# Reading a Nanobody Interface: Greasy Patches, Arginines and Open Backbone

The target is the plasmid stabilization system protein from Conexibacter, possibly just one domain of it. The binder is a nanobody, a single antibody domain that reaches its target mainly through three variable loops: CDR1, CDR2 and CDR3.

The site poses a mixed chemical problem. Target residues P37, F41, L44, P46 and L59 offer greasy surface, which rewards side chains that cover it snugly. Target residues R34, R40 and K43 bring positive charge, which calls for a negative partner or a flat side chain lying alongside. The loop at K43 to G45 and the strand at Y57 to L59 also offer backbone for hydrogen bonds. A good binder has to serve all three needs at once.

Target sequence: MPEIRVAAAAAEDLRELILTHELPPDTPQRVAGRLSPLRRFPKLGPALDGRWAGTRYVLGPWSWLVIVYEYDASADVVTVLTMRDARRVDAPTSS

Starting nanobody sequence: QVQLQESGGGLVQPGGSLTLSCAASGYTGSIDFVGWFRQAPGKENEGVAAIDLPGGSTTYADSVKGRFTISRDNAKDTVYLRMNSLKPEDTAIYYCASWDLTSSSPGGTEYWGQGTQVTVSS

In silico complex, binder last:
């Protein structure tokens, strides 16, 4: 099973979103729940393109929350790189 | 409590087709993910196909791409695995699994069905 790691930048993104969007205190647990299938199916998320090429995404507990990750098959590691509000112009899914 | 039930397994000749069903009940929240897994004698449990219900994305093991299709019934909590062009190496017990994401456990709780046997015999 792949290891799931969360980059410091992604953790900071989540803290910022919790504050700016007034998200519930259990948001980190809900996010972890959306990541757990990646332990069995690391390629579940659709591949991103453009400046996000080489990454994939899944939606968070809310459909506007995009969780961007990469999967290194040689190391069998999933790394969450960033979390973004899909409603912003520069969001990964708005390419 | 979440309950998963597989059906549709059986004996089929090489090149044949089967459709497996995974019916889910007892959810306290909404189901977000369904995966199909298989276990052949003497082998580890292998992920076969999965669907992420938010957004509808799917993925397949390389060994089944182009032959298997995962889908869902929008009106019911049922997920299907249509298996075409079956080969003897597809012989296994097939399980569906889901995650209860309302659980307080980190990463949710995995729920597994009891399995349905698929045998592809020449």

In the starting design, F33 of CDR1 covers P37, F41 and L44, with F37 of the framework beside it on R40 and F41. In CDR2, A50, D52, S57 and T59 line the F41 to P46 stretch, and D52 also forms a salt bridge with R34. In CDR3, L101 rests on G33 and R34, while G107 makes a backbone hydrogen bond to S36.

Everything here, structures and binding effects alike, is computed, not measured at the bench. Each variant is compared with the template, the best design so far. Mutations are carried forward only when they bring a predicted gain; otherwise the template stays as it was.

## S57Q

Can a longer polar side chain do the work of a small one? S57 sits in CDR2, where its side chain hydrogen-bonds to the backbone of target L44 and the residue rests against P46. Glutamine keeps the polarity but adds length and flexibility.

The mutation is expected to hurt, and by a large margin. The model finds no binding arrangement it can trust for this variant, so Q57 has no contacts worth interpreting. Glutamine may simply be too long and too polar to settle beside P46, but that is a guess.

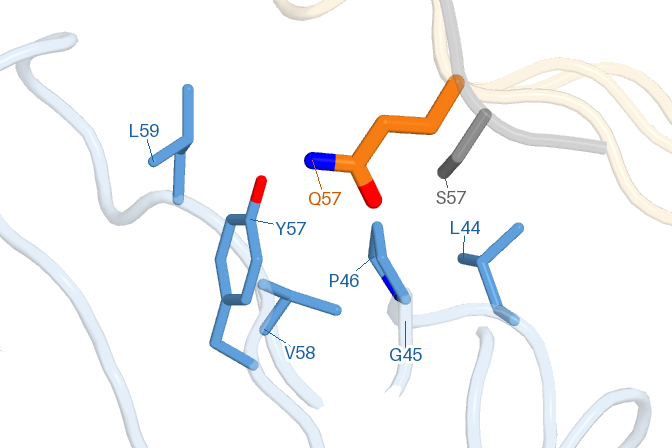
Close-up of S57Q, with the old side chain in gray, the new one in orange and target residues L44, G45, P46, Y57, V58 and L59 in blue. Each close-up shows one of several predicted models, with close polar atoms joined by dashes; some don't hold up in repeat predictions, and the text doesn't count them.

## G107L + E110Y

What happens when two CDR3 positions gain bulk together? G107 has no side chain, and its backbone hydrogen-bonds to target S36. E110 has no lasting contact with the target. The variant puts leucine at the first position and tyrosine at the second.

Predicted affinity falls sharply. Again the modelled complex is too uncertain to show what either new residue touches. Because the mutations came together, the loss can't be assigned to one of them, and the contacts don't explain it.

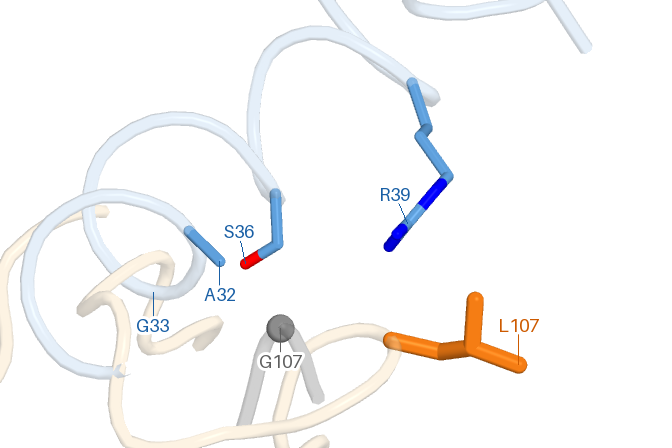
Close-up of G107L, with the variant laid onto the earlier design's pose and target residues A32, G33, S36 and R39 drawn.

## D52N

Does D52 need its charge, or only its shape? This CDR2 residue forms a salt bridge with target R34 and also packs against L44. Asparagine is almost the same size but neutral.

The answer is a large predicted loss, and the variant has no reliable pose. Asparagine cannot form a salt bridge, so the likeliest reason is that R34 loses its negative partner. With so little change in size, this is one of the cleaner tests of charge at the site.

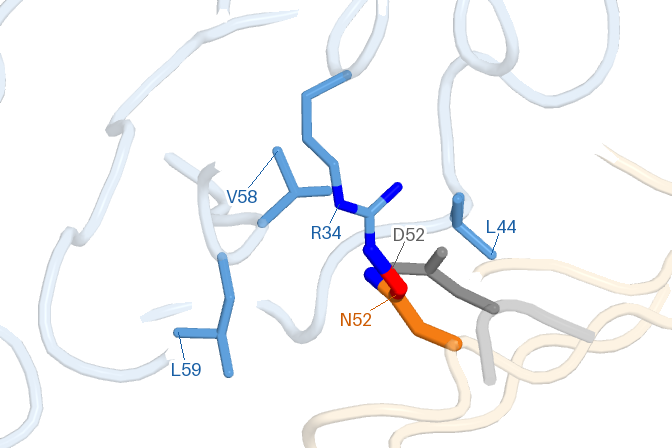
Close-up of D52N, with target residues R34, L44, V58 and L59 drawn.

## L101I

How particular is the site about the shape of a greasy side chain in CDR3? L101 lies against target G33 and R34. Isoleucine has the same size and the same oily character, with its branch placed differently.

Predicted affinity stays about level, so the template is unchanged. I101 rests on the same two residues, G33 and R34. The two side chains are probably close enough in size and character to stand in for each other here.

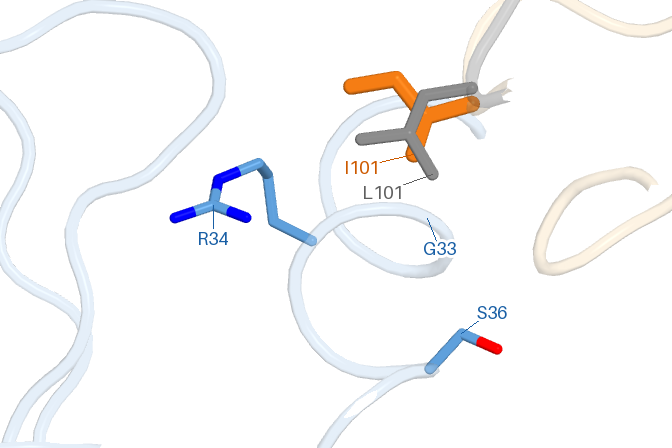
Close-up of L101I, with target residues G33, R34 and S36 drawn.

## P54I

Could a residue at the edge of CDR2 do more? P54 makes only marginal contact with target R34. Isoleucine is also greasy, but its side chain is longer and freer to reach out.

This one is a plain predicted gain, and P54I joins the template. I54 now packs against both R34 and L59. The likely benefit is extra greasy contact, with L59 as a natural partner and the carbon-rich part of the arginine side chain as another.

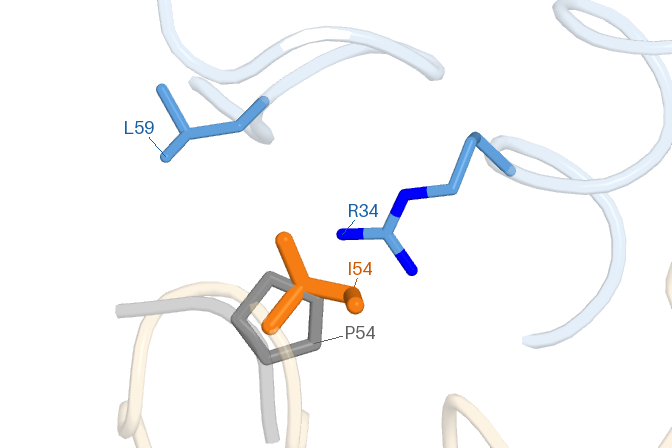
Close-up of P54I, with target residues R34 and L59 drawn.

## D32K

What if a negative charge near an arginine becomes positive? D32, in CDR1, lies at the fringe of the interface and only grazes target R34. Lysine reverses its charge.

Like charges repel, so a penalty would be easy to imagine, yet predicted affinity barely moves. K32 has no lasting contact with the target. Elsewhere, the binder's N45 gains a hydrogen bond to R40, while E110 loses a salt bridge and W112 loses its packing on that same arginine. These shifts may roughly cancel, though the contacts alone can't prove it.

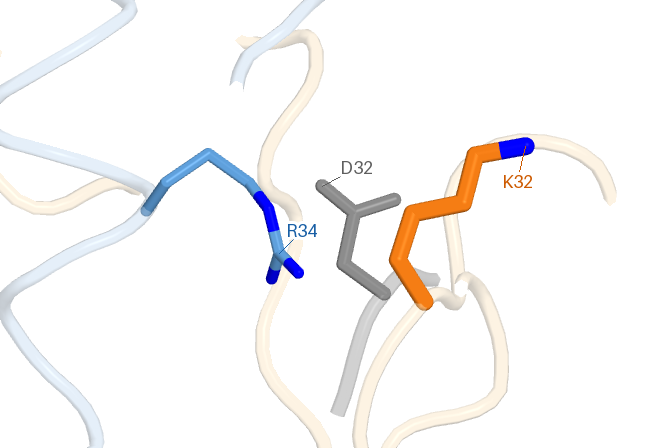
Close-up of D32K, with target residue R34 drawn.

## G35S

Is there room for even a small side chain at the base of CDR1? G35 comes only marginally close to target F41. Serine adds a short polar group.

The predicted loss is large, and the modelled pose can't be trusted. So slight a contact with F41 doesn't account for a drop of this size. The added group may disturb its surroundings, but nothing in the contacts confirms that.

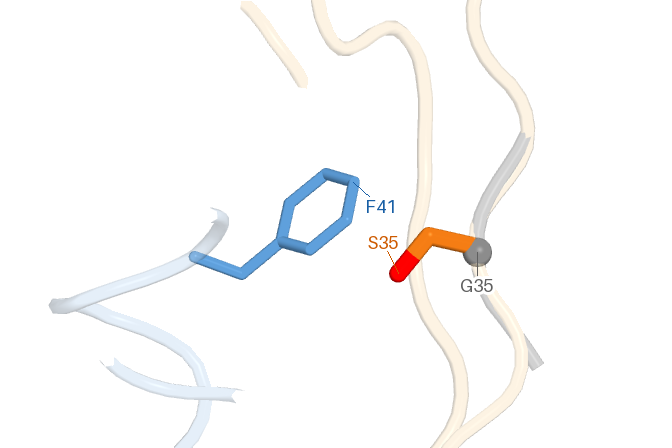
Close-up of G35S, with the variant laid onto the earlier design's pose and target residue F41 drawn.

## F33I + S57M

Can two greasy, non-aromatic side chains take over from a phenylalanine and a serine? F33, in CDR1, covers target P37, F41 and L44. S57, in CDR2, hydrogen-bonds to the backbone of L44 and touches P46.

The pair is expected to hurt, a plain loss rather than a drastic one. I33 keeps P37 and L44 but no longer covers F41. M57 gives up the hydrogen bond, though it packs on P46, Y57 and V58. The binder's T59 and W99 also pick up contacts, with the backbone of K43 and with F41. The new contacts evidently don't make up for what is lost, but the pair alone can't show which mutation costs more.

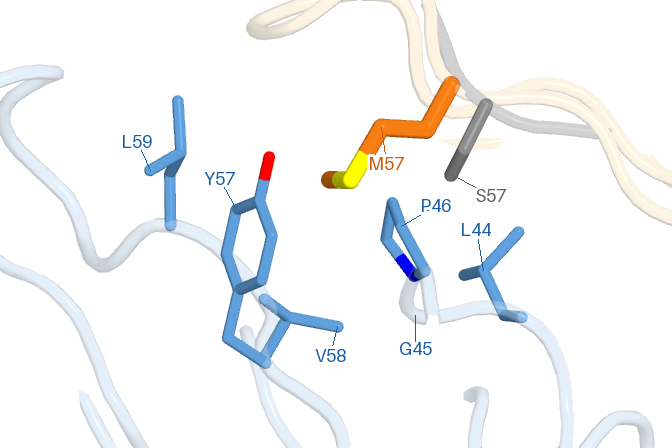
Close-up of S57M from the double variant, with target residues L44, G45, P46, Y57, V58 and L59 drawn.

## I51W

Would a big aromatic residue find something to hold at position 51? I51 is in CDR2 and only skims target L44. Tryptophan offers far more surface.

Predicted affinity drops steeply. W51 ends up with no steady contact with the target at all, so the extra surface goes unused. The likely problem is size: a side chain this large may not fit where isoleucine sat.

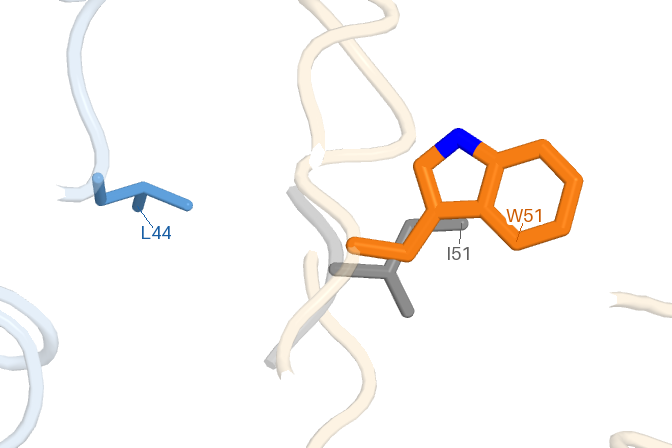
Close-up of I51W, with target residue L44 drawn.

## F33I

What does isoleucine do at position 33 on its own? The template's F33 covers target P37, F41 and L44, and this time S57 is left alone.

The result is a large predicted loss, worse than the double variant's. I33 again keeps P37 and L44 without F41. W99 moves onto F41, but W112 lets go of R40. Losing the broad aromatic ring is the probable cause. The comparison also hints that S57M softened the damage in the pair, though it was never tried alone.

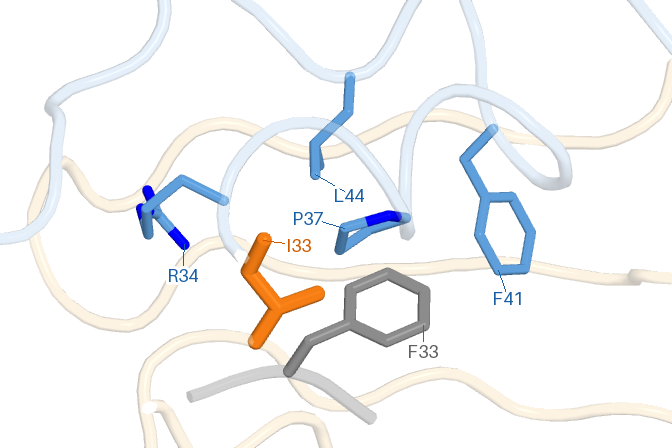
Close-up of F33I, with target residues R34, P37, F41 and L44 drawn.

## F33L

Might leucine, with its different branching, succeed F33 more gracefully? The residue being replaced is the same CDR1 phenylalanine, with the same hold on P37, F41 and L44.

It is expected to hurt badly as well. L33 touches P37 and L44 but not F41, just as isoleucine did. Nearby, D52 loses its packing on L44 and T59 its packing on K43. Two greasy replacements now fall short, which suggests that position 33 wants an aromatic ring and not merely an oily side chain.

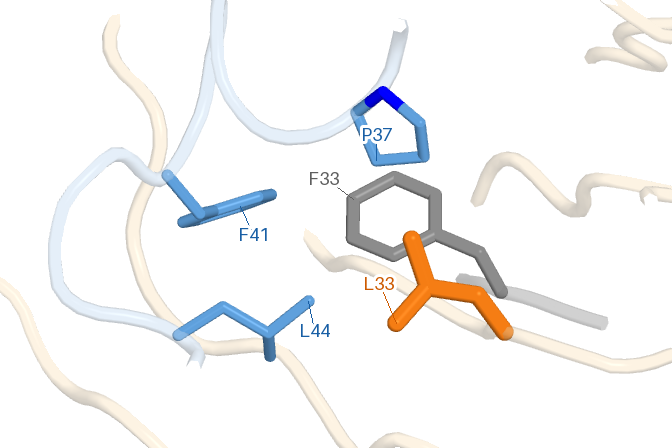
Close-up of F33L, with target residues P37, F41 and L44 drawn.

## P106G

Does a rigid residue in CDR3 matter if it touches nothing? P106 has no steady contact with the target. Glycine removes its side chain and makes the backbone more flexible.

There is next to no predicted change. G106 merely brushes target Q29, which fits a position that carries little of the binding.

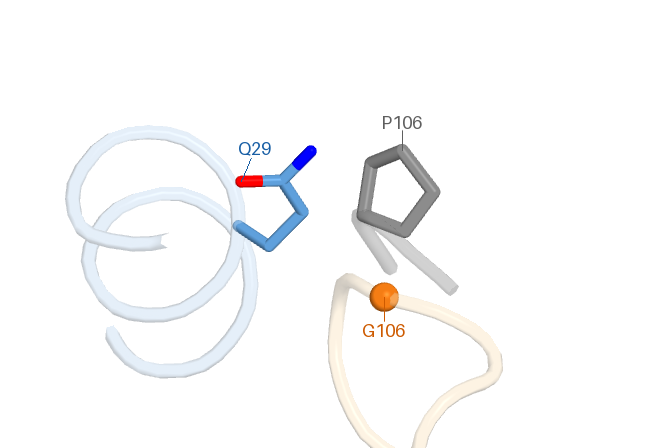
Close-up of P106G, with the old binder laid onto the new pose and target residue Q29 drawn.

## G55V

Can CDR2 gain by adding a greasy side chain next to I54? G55 only grazes target L59, and valine gives it something to pack with.

Predicted affinity is about the same, even though V55 does pack on P46 and L59. The neighbours rearrange: D32 forms a salt bridge with R34, F33 shifts from F41 to R34, I54 loses R34, and W99 reaches F41. New contacts at one spot seem to be paid for at others.

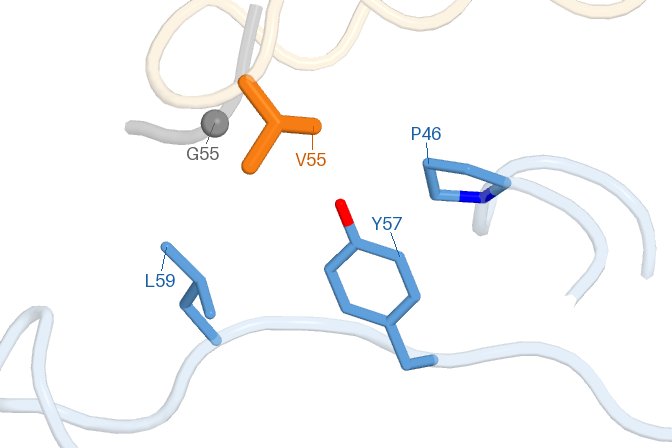
Close-up of G55V, with target residues P46, Y57 and L59 drawn.

## S57I + L101R

What if CDR2 becomes greasier while CDR3 gains a positive charge? S57 holds the backbone of target L44 and touches P46, and L101 in the current template rests on G33.

The net prediction is flat. I57 packs on P46 and Y57 without the hydrogen bond, and R101 finds no steady contact. D32 gains a salt bridge with R34, F33 trades F41 for R34, and P106 meets D26, while D52 loses L44 and T59 loses K43. A benefit from one mutation could be hiding a cost from the other, and this variant can't tell them apart.

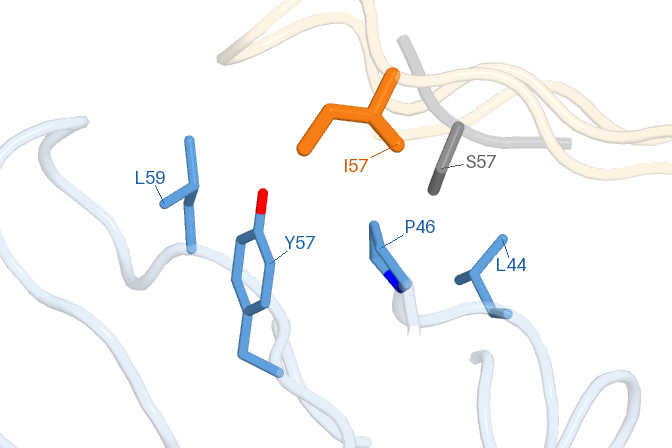
Close-up of S57I from the double variant, with target residues L44, P46, Y57 and L59 drawn.

## W99L

Is a large aromatic residue the best choice at CDR3 position 99? In the template, W99 packs against target R40. Leucine is much smaller and purely greasy.

Here there is a plain predicted gain, and W99L is carried forward alongside P54I. L99 packs on S36 and P37 instead, while W112 also gives up R40. A compact oily side chain probably suits the surface by P37 better than the bulky tryptophan did.

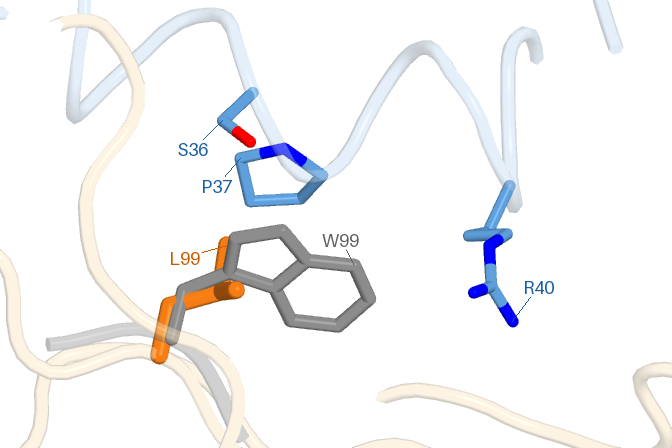
Close-up of W99L, with target residues S36, P37 and R40 drawn.

## S57Y + G107R

Could position 57 use a ring and a hydroxyl together? S57 still bonds to the backbone of target L44 and touches P46. In the same variant, G107, whose backbone hydrogen-bonds to S36, becomes arginine.

Predicted affinity rises plainly, and both mutations enter the template. Y57 packs on L44, G45, P46 and V58, and its side chain hydrogen-bonds to the backbone of L59. R107 has no steady contact, and the bond to S36 is gone. Tyrosine's contacts make it the likelier source of the gain, but the two mutations haven't been separated.

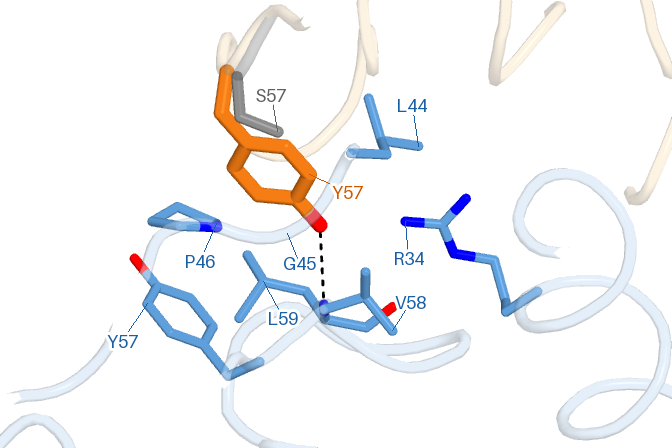
Close-up of S57Y from the double variant, with target residues R34, L44, G45, P46, Y57, V58 and L59 drawn.

## Y57L

How much of Y57's role can a greasy side chain fill without the ring or the hydroxyl? In the template, Y57 spans L44, G45, P46 and V58 and bonds to the backbone of L59. Leucine can still pack, but its side chain cannot hydrogen-bond.

The predicted loss is large. L57 keeps only P46 and V58, and T59 loses its packing on K43. A new salt bridge between the binder's E110 and R40 doesn't rescue the variant. The fall probably reflects the lost hydrogen bond and the smaller packing surface together.

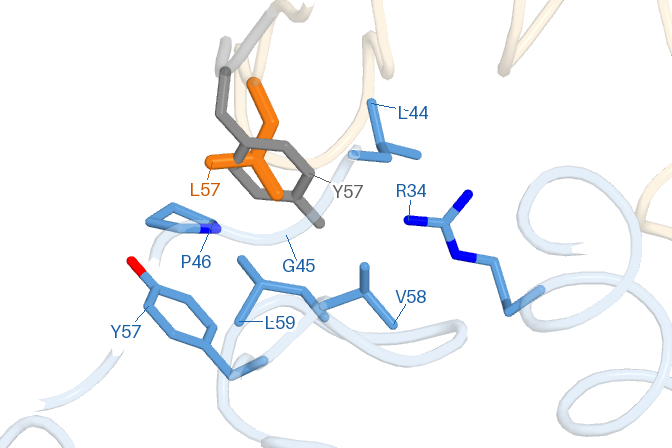
Close-up of Y57L, with target residues R34, L44, G45, P46, Y57, V58 and L59 drawn.

## The design that comes out ahead

The best design carries P54I, W99L, S57Y and G107R, and its predicted affinity is far above the starting design's. Whether it binds in reality is unknown.

Final nanobody sequence: QVQLQESGGGLVQPGGSLTLSCAASGYTGSIDFVGWFRQAPGKENEGVAAIDLIGGYTTYADSVKGRFTISRDNAKDTVYLRMNSLKPEDTAIYYCASLDLTSSSPRGTEYWGQGTQVTVSS

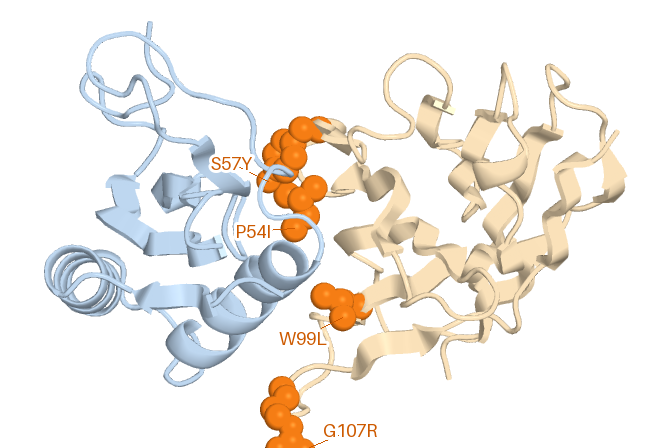
The whole final complex, with the target in pale blue, the binder in pale orange and the side chains that differ from the start as orange spheres.

## What this target wants from a binder

The predictions favor an aromatic side chain at position 33, over P37, F41 and L44. Isoleucine and leucine both cost a great deal there. The ring seems to matter more than any single contact, since F33 could slide from F41 to R34 in other variants without a net change.

They favor a negative charge at position 52, facing R34. Neutral asparagine did badly despite its similar size.

At position 57, they favor tyrosine, which can pack along L44 to P46 and also bond to the strand's backbone. Leucine was far worse in its place, and glutamine failed in place of the original serine. Isoleucine and methionine were tried only in pairs, so their own effects remain unclear.

Around these anchors, compact greasy side chains look useful: isoleucine at 54 against R34 and L59, and leucine at 99 against S36 and P37. Leucine and isoleucine serve equally well at 101.

The predictions advise against tryptophan at 51 and serine at 35, although the contacts don't fully explain either loss. Positions 32 and 106 look tolerant of the changes tried. At 107, arginine came in with a winning pair and leucine with a losing one, so its own preference is still open. Finally, a new contact is not a gain in itself: valine at 55 found two greasy partners, and the prediction stayed flat.